Interviewer: The target is a bacterial DUF1285 domain-containing protein, with the sequence: MKSIADFSVLRIKDEAYDIVIKHDGAWWHEGVPIKRSALVRLFNTVLRYDGEKDEYWLVTPAEAGRIKVEDVPYVITDFYNENGTLYLVTNLGKEIAVSDQNPIEVCEDKVTQMMLPYVDTGGGLKARLGRAVYYKLIDTAQEKEAGRWYITSAGQDFLIGTINDDT

The starting minibinder is: MYYELLNVDIKKSKRPGYSIADYAIKFDDDDYIYRFTTEFPDSVTNVEDYLLQAAIRFFLKYGLNQ

Computed backbone of the complex, before any changes:
């Protein structure tokens, strides 16, 4: 787990940058969406999570500043299976193999309060399954206890959902 | 690749212990090539990462005016 105190930076800002990562993974700067995906990807390279304070930072050699994140910085937009391992794909194209070393965890979405699967993409920067992707994944899952749904990846079972109403 | 660092040209700074880099960043959606000059201490071990991170501060300040 990294903390902002671990970074060598000339200036740590008291005030946050006016940047928000919205629930859908979009970046907004000064209340306007950043439409250029290449710029978002460049900013993402300096995104860091302070697990001690539960804060998100953009960290460069000259300066570090907090940003706001509505839930988590990334959204899982696709998945596939390969050789018995489930891979999750983020909205920025990163692929995450689900295993005991990088498990799915069912957590409460801070915005919707829905219980959804999450995965750590590295350094505490988490991704949430998008709702459409979640429903597609749960269609492939096994109910092992009443209302508890599991998938198998890398020889292990992971809880991905509890009973939902039929919609 | 969504962006790349180009045309890095490094020379000694007038300030002892420092170097100056001229460089450019090209984005894959490329109507733009952004050119920069950055002074950095000679102690920097990964110059390309340093230059990319220095350029990010420009985009944090001015990026939506492109």
């Amino acid at each position: 787990m990294k903390s902002i105190a671990d970074f060598s930076v000339l200036r740590i800002k008291d005030e946050a940058y006016d940047i928000v990562i919205k629930h859908d993974g979009a970046w907004w700067h000064e209340g306007v969406p950043i439409k250029r995906s290449a710029l978002v990807r460049l900013f993402n390279t300096v995104l860091r999570y302070d697990g001690e304070k539960d804060e998100y930072w953009l960290v460069t050699p000259a300066e570090a500043g907090r940003i706001k994140v509505e839930d988590v910085p990334y959204v899982i937009t696709d998945f596939y299976n390969e050789n018995g391992t489930l891979y999750l794909v983020t909205n920025l194209g990163k692929e995450i193999a689900v295993s005991d070393q990088n498990p799915i965890e069912v957590c409460e979405d801070k915005v919707t309060q829905m219980m959804l699967p999450y995965v750590d993409t590295g350094g505490g920067l988490k991704a949430r399954l998008g709702r459409a992707v979640y429903y597609k994944l749960i269609d492939t899952a096994q109910e092992k206890e009443a209302g508890r749904w599991y998938i198998t990846s890398a020889g292990q079972d992971f809880l991905i959902g509890t009973i939902n109403d039929d919609t | 690749m969504y962006y790349e660092l180009l045309n890095v040209d490094i020379k000694k700074s007038k300030r002892p212990g420092y170097s100056i880099a001229d460089y450019a960043i090209k984005f894959d959606d490329d109507d733009y090539i952004y050119r920069f000059t950055t002074e950095f201490p000679d102690s920097v071990t990964n110059v390309e990462d340093y230059l990319l991170q220095a350029a990010i501060r420009f985009f944090l300040k001015y990026g939506l005016n492109q």

All structures and binding outcomes here are a prediction model's estimates, not measurements.

What is the expected outcome of tyrosine in place of the binder's Phe27?

Designer: Binding is likely impaired, so the starting design remains the incumbent. Phe27 rests against target Ala38 and Leu42, where an added hydroxyl may be awkward to bury. The variant cannot be placed reliably, so that is only an inference.

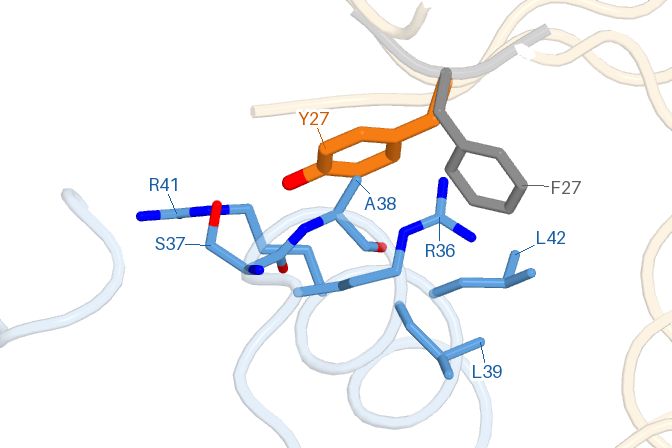
Tyrosine (orange) in place of binder Phe27 (gray), overlaid on the earlier pose, with target residues including Ala38 and Leu42 in blue. Each close-up shows one of several predicted models, with close polar atoms joined by dashes; a bond that most other predictions lack is treated as absent in the text.

Interviewer: How do methionine in place of Phe27 and lysine in place of Leu60 affect the favourability of binding?

Designer: It is predicted to drop sharply. Leu60 normally sits among target Tyr17, Phe43 and Leu58, probably a poor home for a charge. No dependable pose emerges, and losing the ring at binder position 27 could also matter.

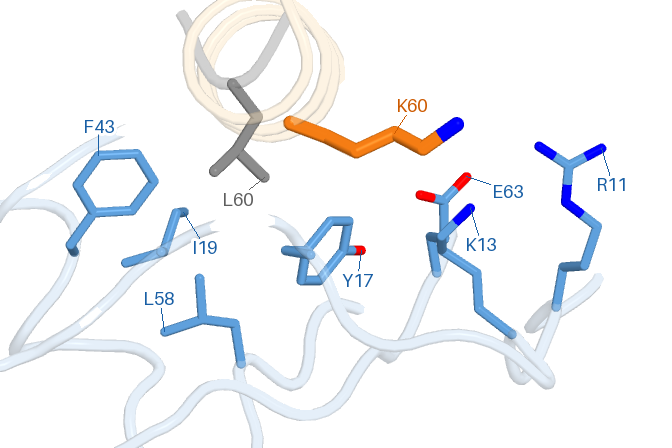
Lysine in place of binder Leu60, near target Tyr17, Phe43 and Leu58.

Interviewer: What is predicted for glutamine in place of Leu60 alone?

Designer: Decline. The pose is uncertain, but that greasy patch seems to disfavour even a neutral polar side chain.

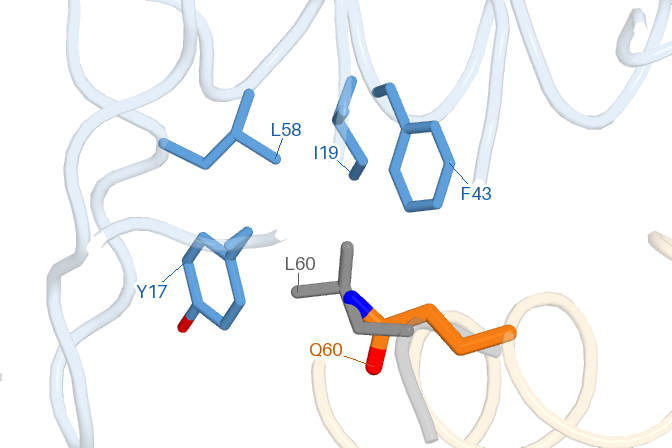
Glutamine in place of binder Leu60, with target Tyr17, Ile19, Phe43 and Leu58.

Interviewer: Would a variant with methionine in place of Tyr3 and threonine in place of Asp29 bind better or worse than the incumbent?

Designer: Worse, by prediction. Tyr3 lies against target Leu42, and Asp29 forms a salt bridge with target Arg36. Threonine cannot replace that charge, but the pose is unresolved and either edit could be responsible.

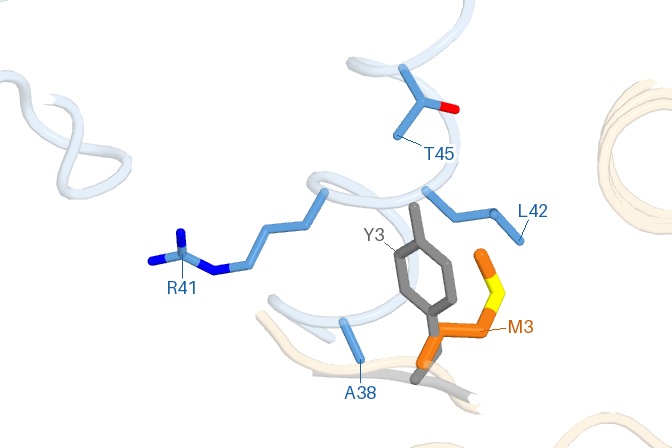
Methionine in place of binder Tyr3, overlaid on the earlier pose near target Ala38 and Leu42.

Interviewer: Would it bind better or worse with leucine in place of Tyr3 and aspartate in place of Asn7?

Designer: Far better, as modelled, and both edits enter the incumbent. Leu3 touches target Ala38 as well as Leu42, while binder position 7 makes no lasting contact before or after. Binder Met1 and Phe27 also reach target Arg36, though Phe27 and Phe59 leave target Leu42. Leucine may fit this helix more neatly, but its contribution is not isolated.

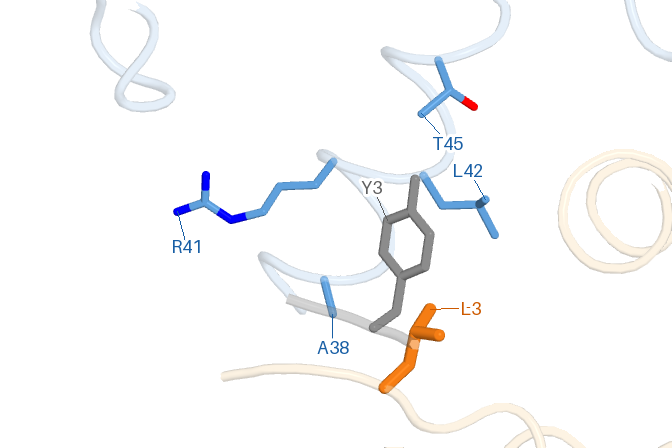
Leucine in place of binder Tyr3, with target Ala38, Arg41, Leu42 and Thr45.

Interviewer: What is expected from phenylalanine in place of Tyr2 and tyrosine in place of Phe58?

Designer: Binding is likely much impaired. Tyr2 only grazes target Ala38, whereas Phe2 settles against target Ala38, Arg41 and Leu42. Binder position 58 stays out of steady contact. The binder shifts, and its Met1 and Phe27 lose target Arg36, which may outweigh the new packing.

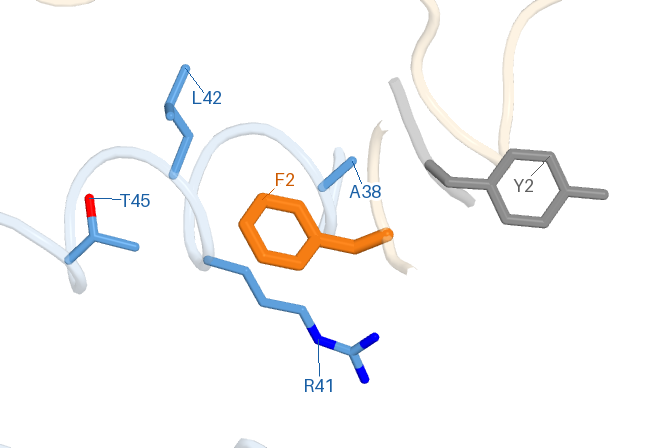
Phenylalanine in place of binder Tyr2, beside target Ala38, Arg41 and Leu42.

Interviewer: How does the favourability of binding respond to glutamine in place of Asp29 and aspartate in place of Asn65?

Designer: It falls steeply in the prediction. Gln29 merely brushes target Arg36, giving up the salt bridge, and neither residue at binder position 65 engages the target. In the shifted pose binder Asp28 pairs with that arginine instead, apparently without making up the loss.

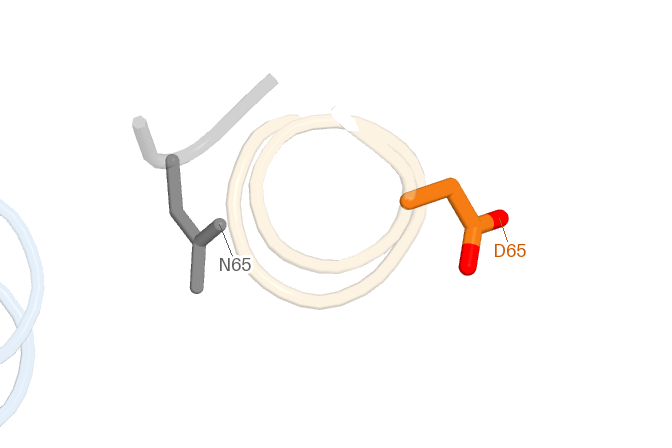
Aspartate in place of binder Asn65, with the old binder overlaid on the new pose and no target residue close enough to draw.

Interviewer: Briefly, what follows from leucine in place of Tyr34 and glutamine in place of Ala54?

Designer: A large predicted decline. The original residues only skim target Arg36 and Pro61, respectively, and the variant has no reliable placement. The contacts do not explain a loss this size.

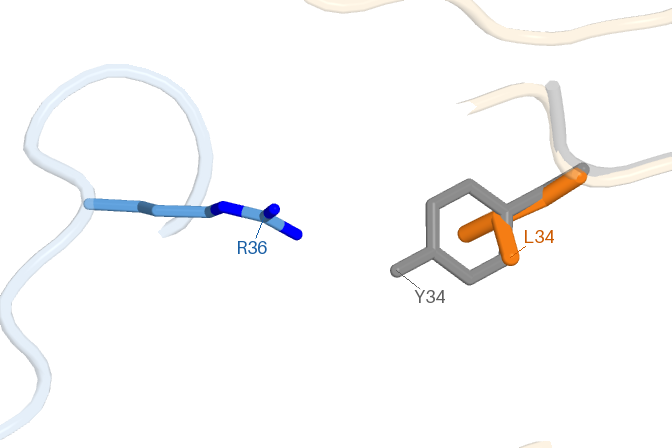
Leucine in place of binder Tyr34, overlaid on the earlier pose near target Arg36.

Interviewer: Would histidine in place of Lys61 do better or worse than the incumbent?

Designer: Neither; predicted binding is about the same, so lysine stays. It has no steady partner, whereas His61 hydrogen-bonds to target Glu63. As the pose moves, binder Tyr2 gains packing while Met1 and Leu3 lose some, perhaps an even trade.

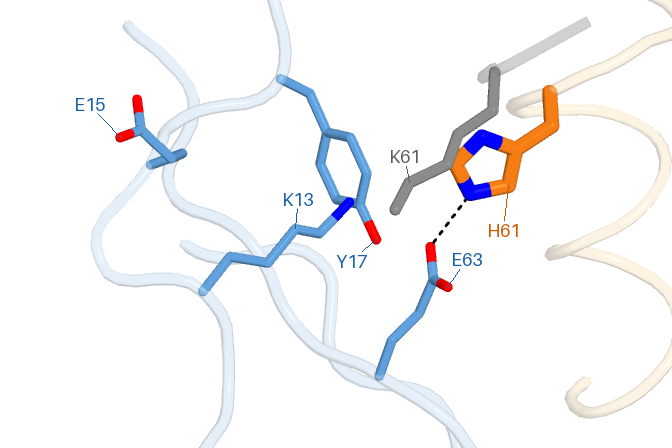
Histidine in place of binder Lys61, with target Lys13, Glu15, Tyr17 and Glu63.

Interviewer: Is binding better or worse with phenylalanine in place of Ile56?

Designer: Far worse, the prediction suggests. Ile56 nestles among target Leu42, Phe43, Val46 and Thr60. The variant finds no convincing pose, plausibly because a rigid ring is too bulky for that space.

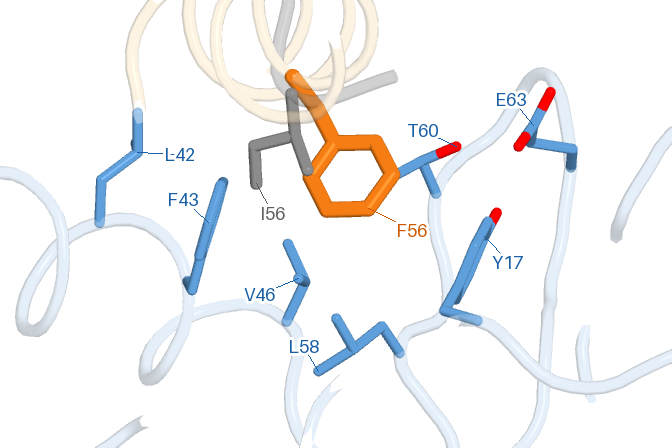
Phenylalanine in place of binder Ile56, among target Leu42, Phe43, Val46 and Thr60.

Interviewer: What is the expected result of aspartate in place of both Phe27 and Leu64?

Designer: Binding is likely severely impaired. In the incumbent, Phe27 covers target Arg36, Ala38 and Leu39, while Leu64 has no persistent contact. Carboxylates may be costly to bury on this largely nonpolar surface, though the pose is unclear and the edits cannot be separated.

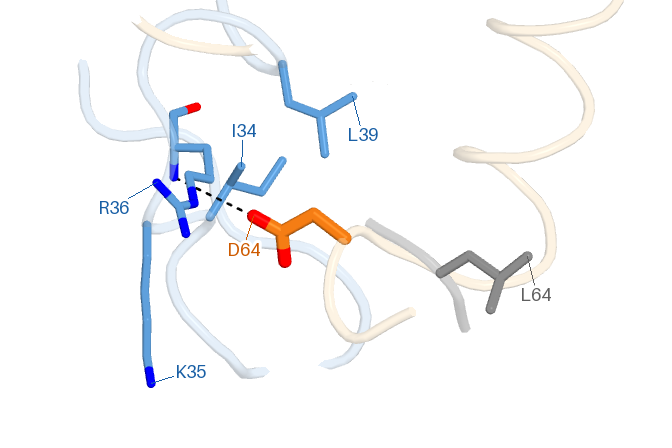
Aspartate in place of binder Leu64, near target Ile34, Lys35, Arg36 and Leu39.

Interviewer: Does binding become more or less favourable with threonine in place of Phe27 and methionine in place of Leu60?

Designer: Much less, as computed. Leu60 here meets target Tyr17, Ile19 and Phe43, with a backbone hydrogen bond to target His29. Threonine may be too small to replace the ring, or methionine too flexible to replace leucine. There is no trustworthy pose to judge from.

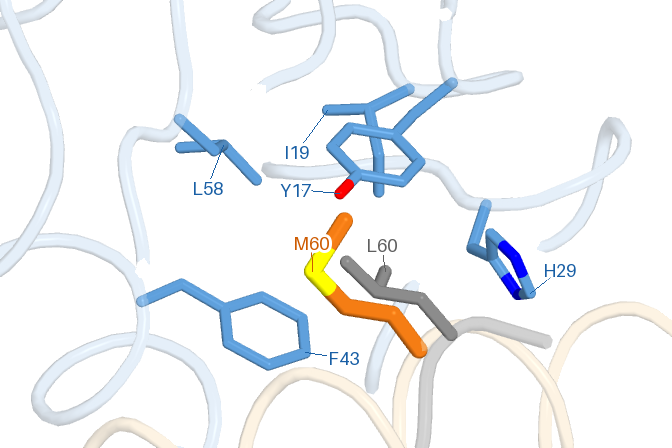
Methionine in place of binder Leu60, overlaid on the earlier pose near target Tyr17, Ile19, His29 and Phe43.

Interviewer: What effect is predicted for tyrosine in place of Phe58 alone?

Designer: None. Neither ring holds a target contact, and the incumbent keeps phenylalanine. This points to phenylalanine in place of Tyr2 as the likelier cause of the loss when the two came together.

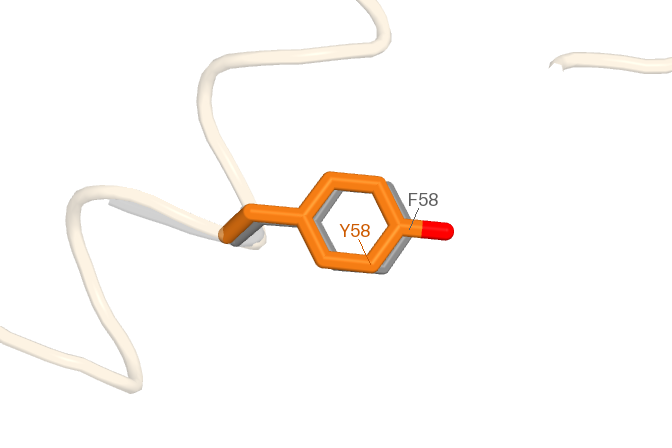
Tyrosine in place of binder Phe58, with no target residue near enough to show.

Interviewer: How would valine in place of Leu3, with asparagine in place of Asp29, compare with the incumbent?

Designer: It is expected to bind far worse. Valine loses leucine's contacts with target Ala38 and Leu42, presumably for lack of reach, and neutral asparagine loses the bridge to target Arg36. Both may contribute.

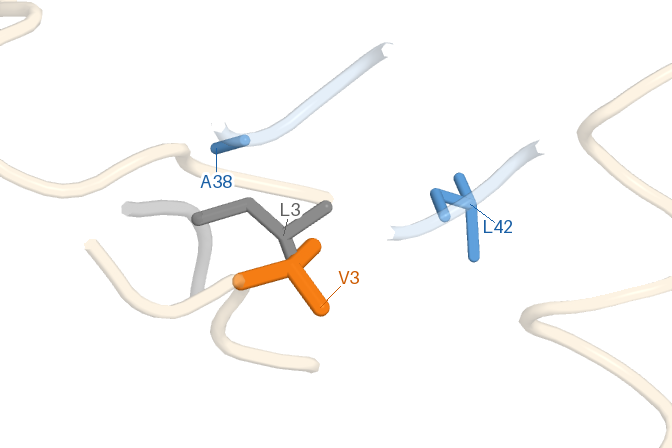
Valine in place of binder Leu3, with target Ala38 and Leu42.

Interviewer: Would it bind better or worse with glycine in place of Arg57 and glutamate in place of Lys61?

Designer: Worse, according to the model. Arg57 leans on target Glu63, while glycine scarcely reaches target Thr60 and Glu63 and may loosen the binder's helix. Glu61 gains a salt bridge with target Lys13 but also approaches target Glu63, which could repel it. The pose shifts too.

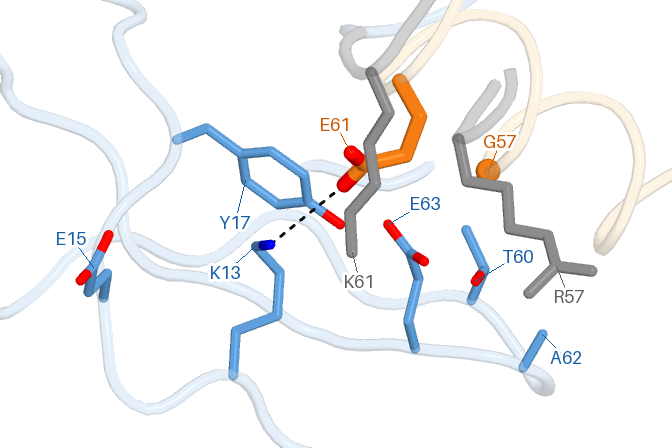
Glycine in place of binder Arg57 and glutamate in place of Lys61, near target Lys13, Thr60 and Glu63.

Interviewer: What is the expected outcome of proline in place of Arg57?

Designer: Binding is likely much improved, and this step gives a new incumbent. Proline keeps the contact with target Glu63 and adds target Thr60, while binder Gln66 reaches target Arg36. Proline often disrupts helices, but here its compact ring may offer close packing that neither arginine nor glycine supplies.

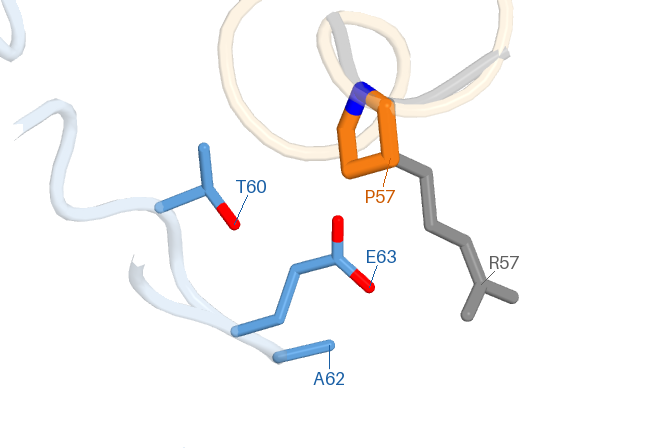
Proline in place of binder Arg57, with target Thr60, Ala62 and Glu63.

Interviewer: How do histidine in place of Gln53 and isoleucine in place of Leu64 affect the favourability of binding?

Designer: It is predicted to rise, and both are kept. His53 preserves glutamine's hydrogen bond to target Thr45 and its packing against target Val46 and Pro61. Leu64 by now touches target His29, Leu39 and Phe43; isoleucine exchanges Leu39 for target Ile34. Binder Tyr2 gains packing, while Leu60 loses its backbone hydrogen bond. Neither edit can take sole credit.

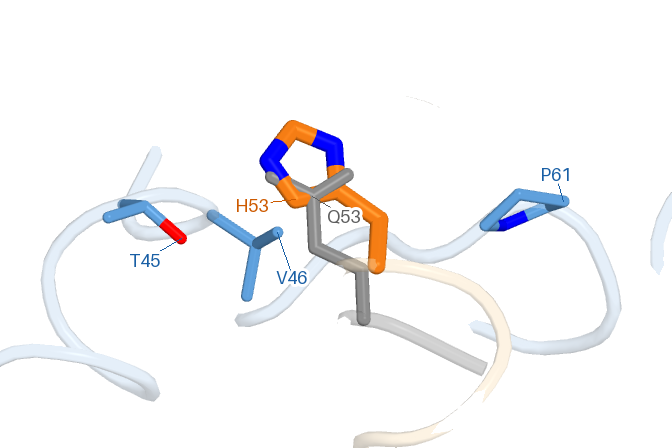
Histidine in place of binder Gln53, with target Thr45, Val46 and Pro61.

Interviewer: Which design is best overall?

Designer: The one carrying Leu3, Asp7, His53, Pro57 and Ile64, predicted to bind far better than the start and modelled with a confident interface: MYLELLDVDIKKSKRPGYSIADYAIKFDDDDYIYRFTTEFPDSVTNVEDYLLHAAIPFFLKYGINQ

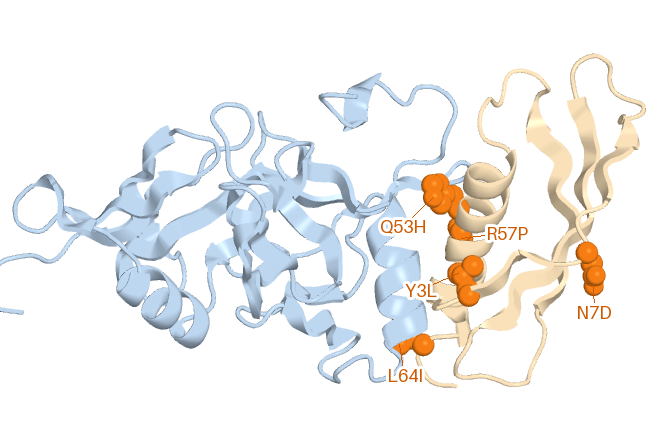
The final complex, with the target pale blue, the binder pale orange and side chains that differ from the start as orange spheres.

Interviewer: What does this target want from a binder?

Designer: The predictions favour well-fitted hydrophobic cover for the target helix from Ala38 to Val46 and the patch beside it. On the binder, that means leucine at 3 and 60, phenylalanine at 27 and 59, isoleucine at 56 and 64, and tyrosine at 2, though Phe59 is untested and several others change only in pairs. Proline at 57, against target Thr60 and Glu63, is the clearest single gain. Around that core, binder Asp29 and Asp30 pair with target Arg36, His53 hydrogen-bonds to target Thr45, and Tyr50 rests on target Pro61.

They disfavour polar residues at binder positions 27 and 60 and a bulky ring at 56. Every variant lacking the charge at 29 also fares worse, although each carries a second edit. Added contacts alone, as with Phe2 or His61, do not ensure better predicted binding.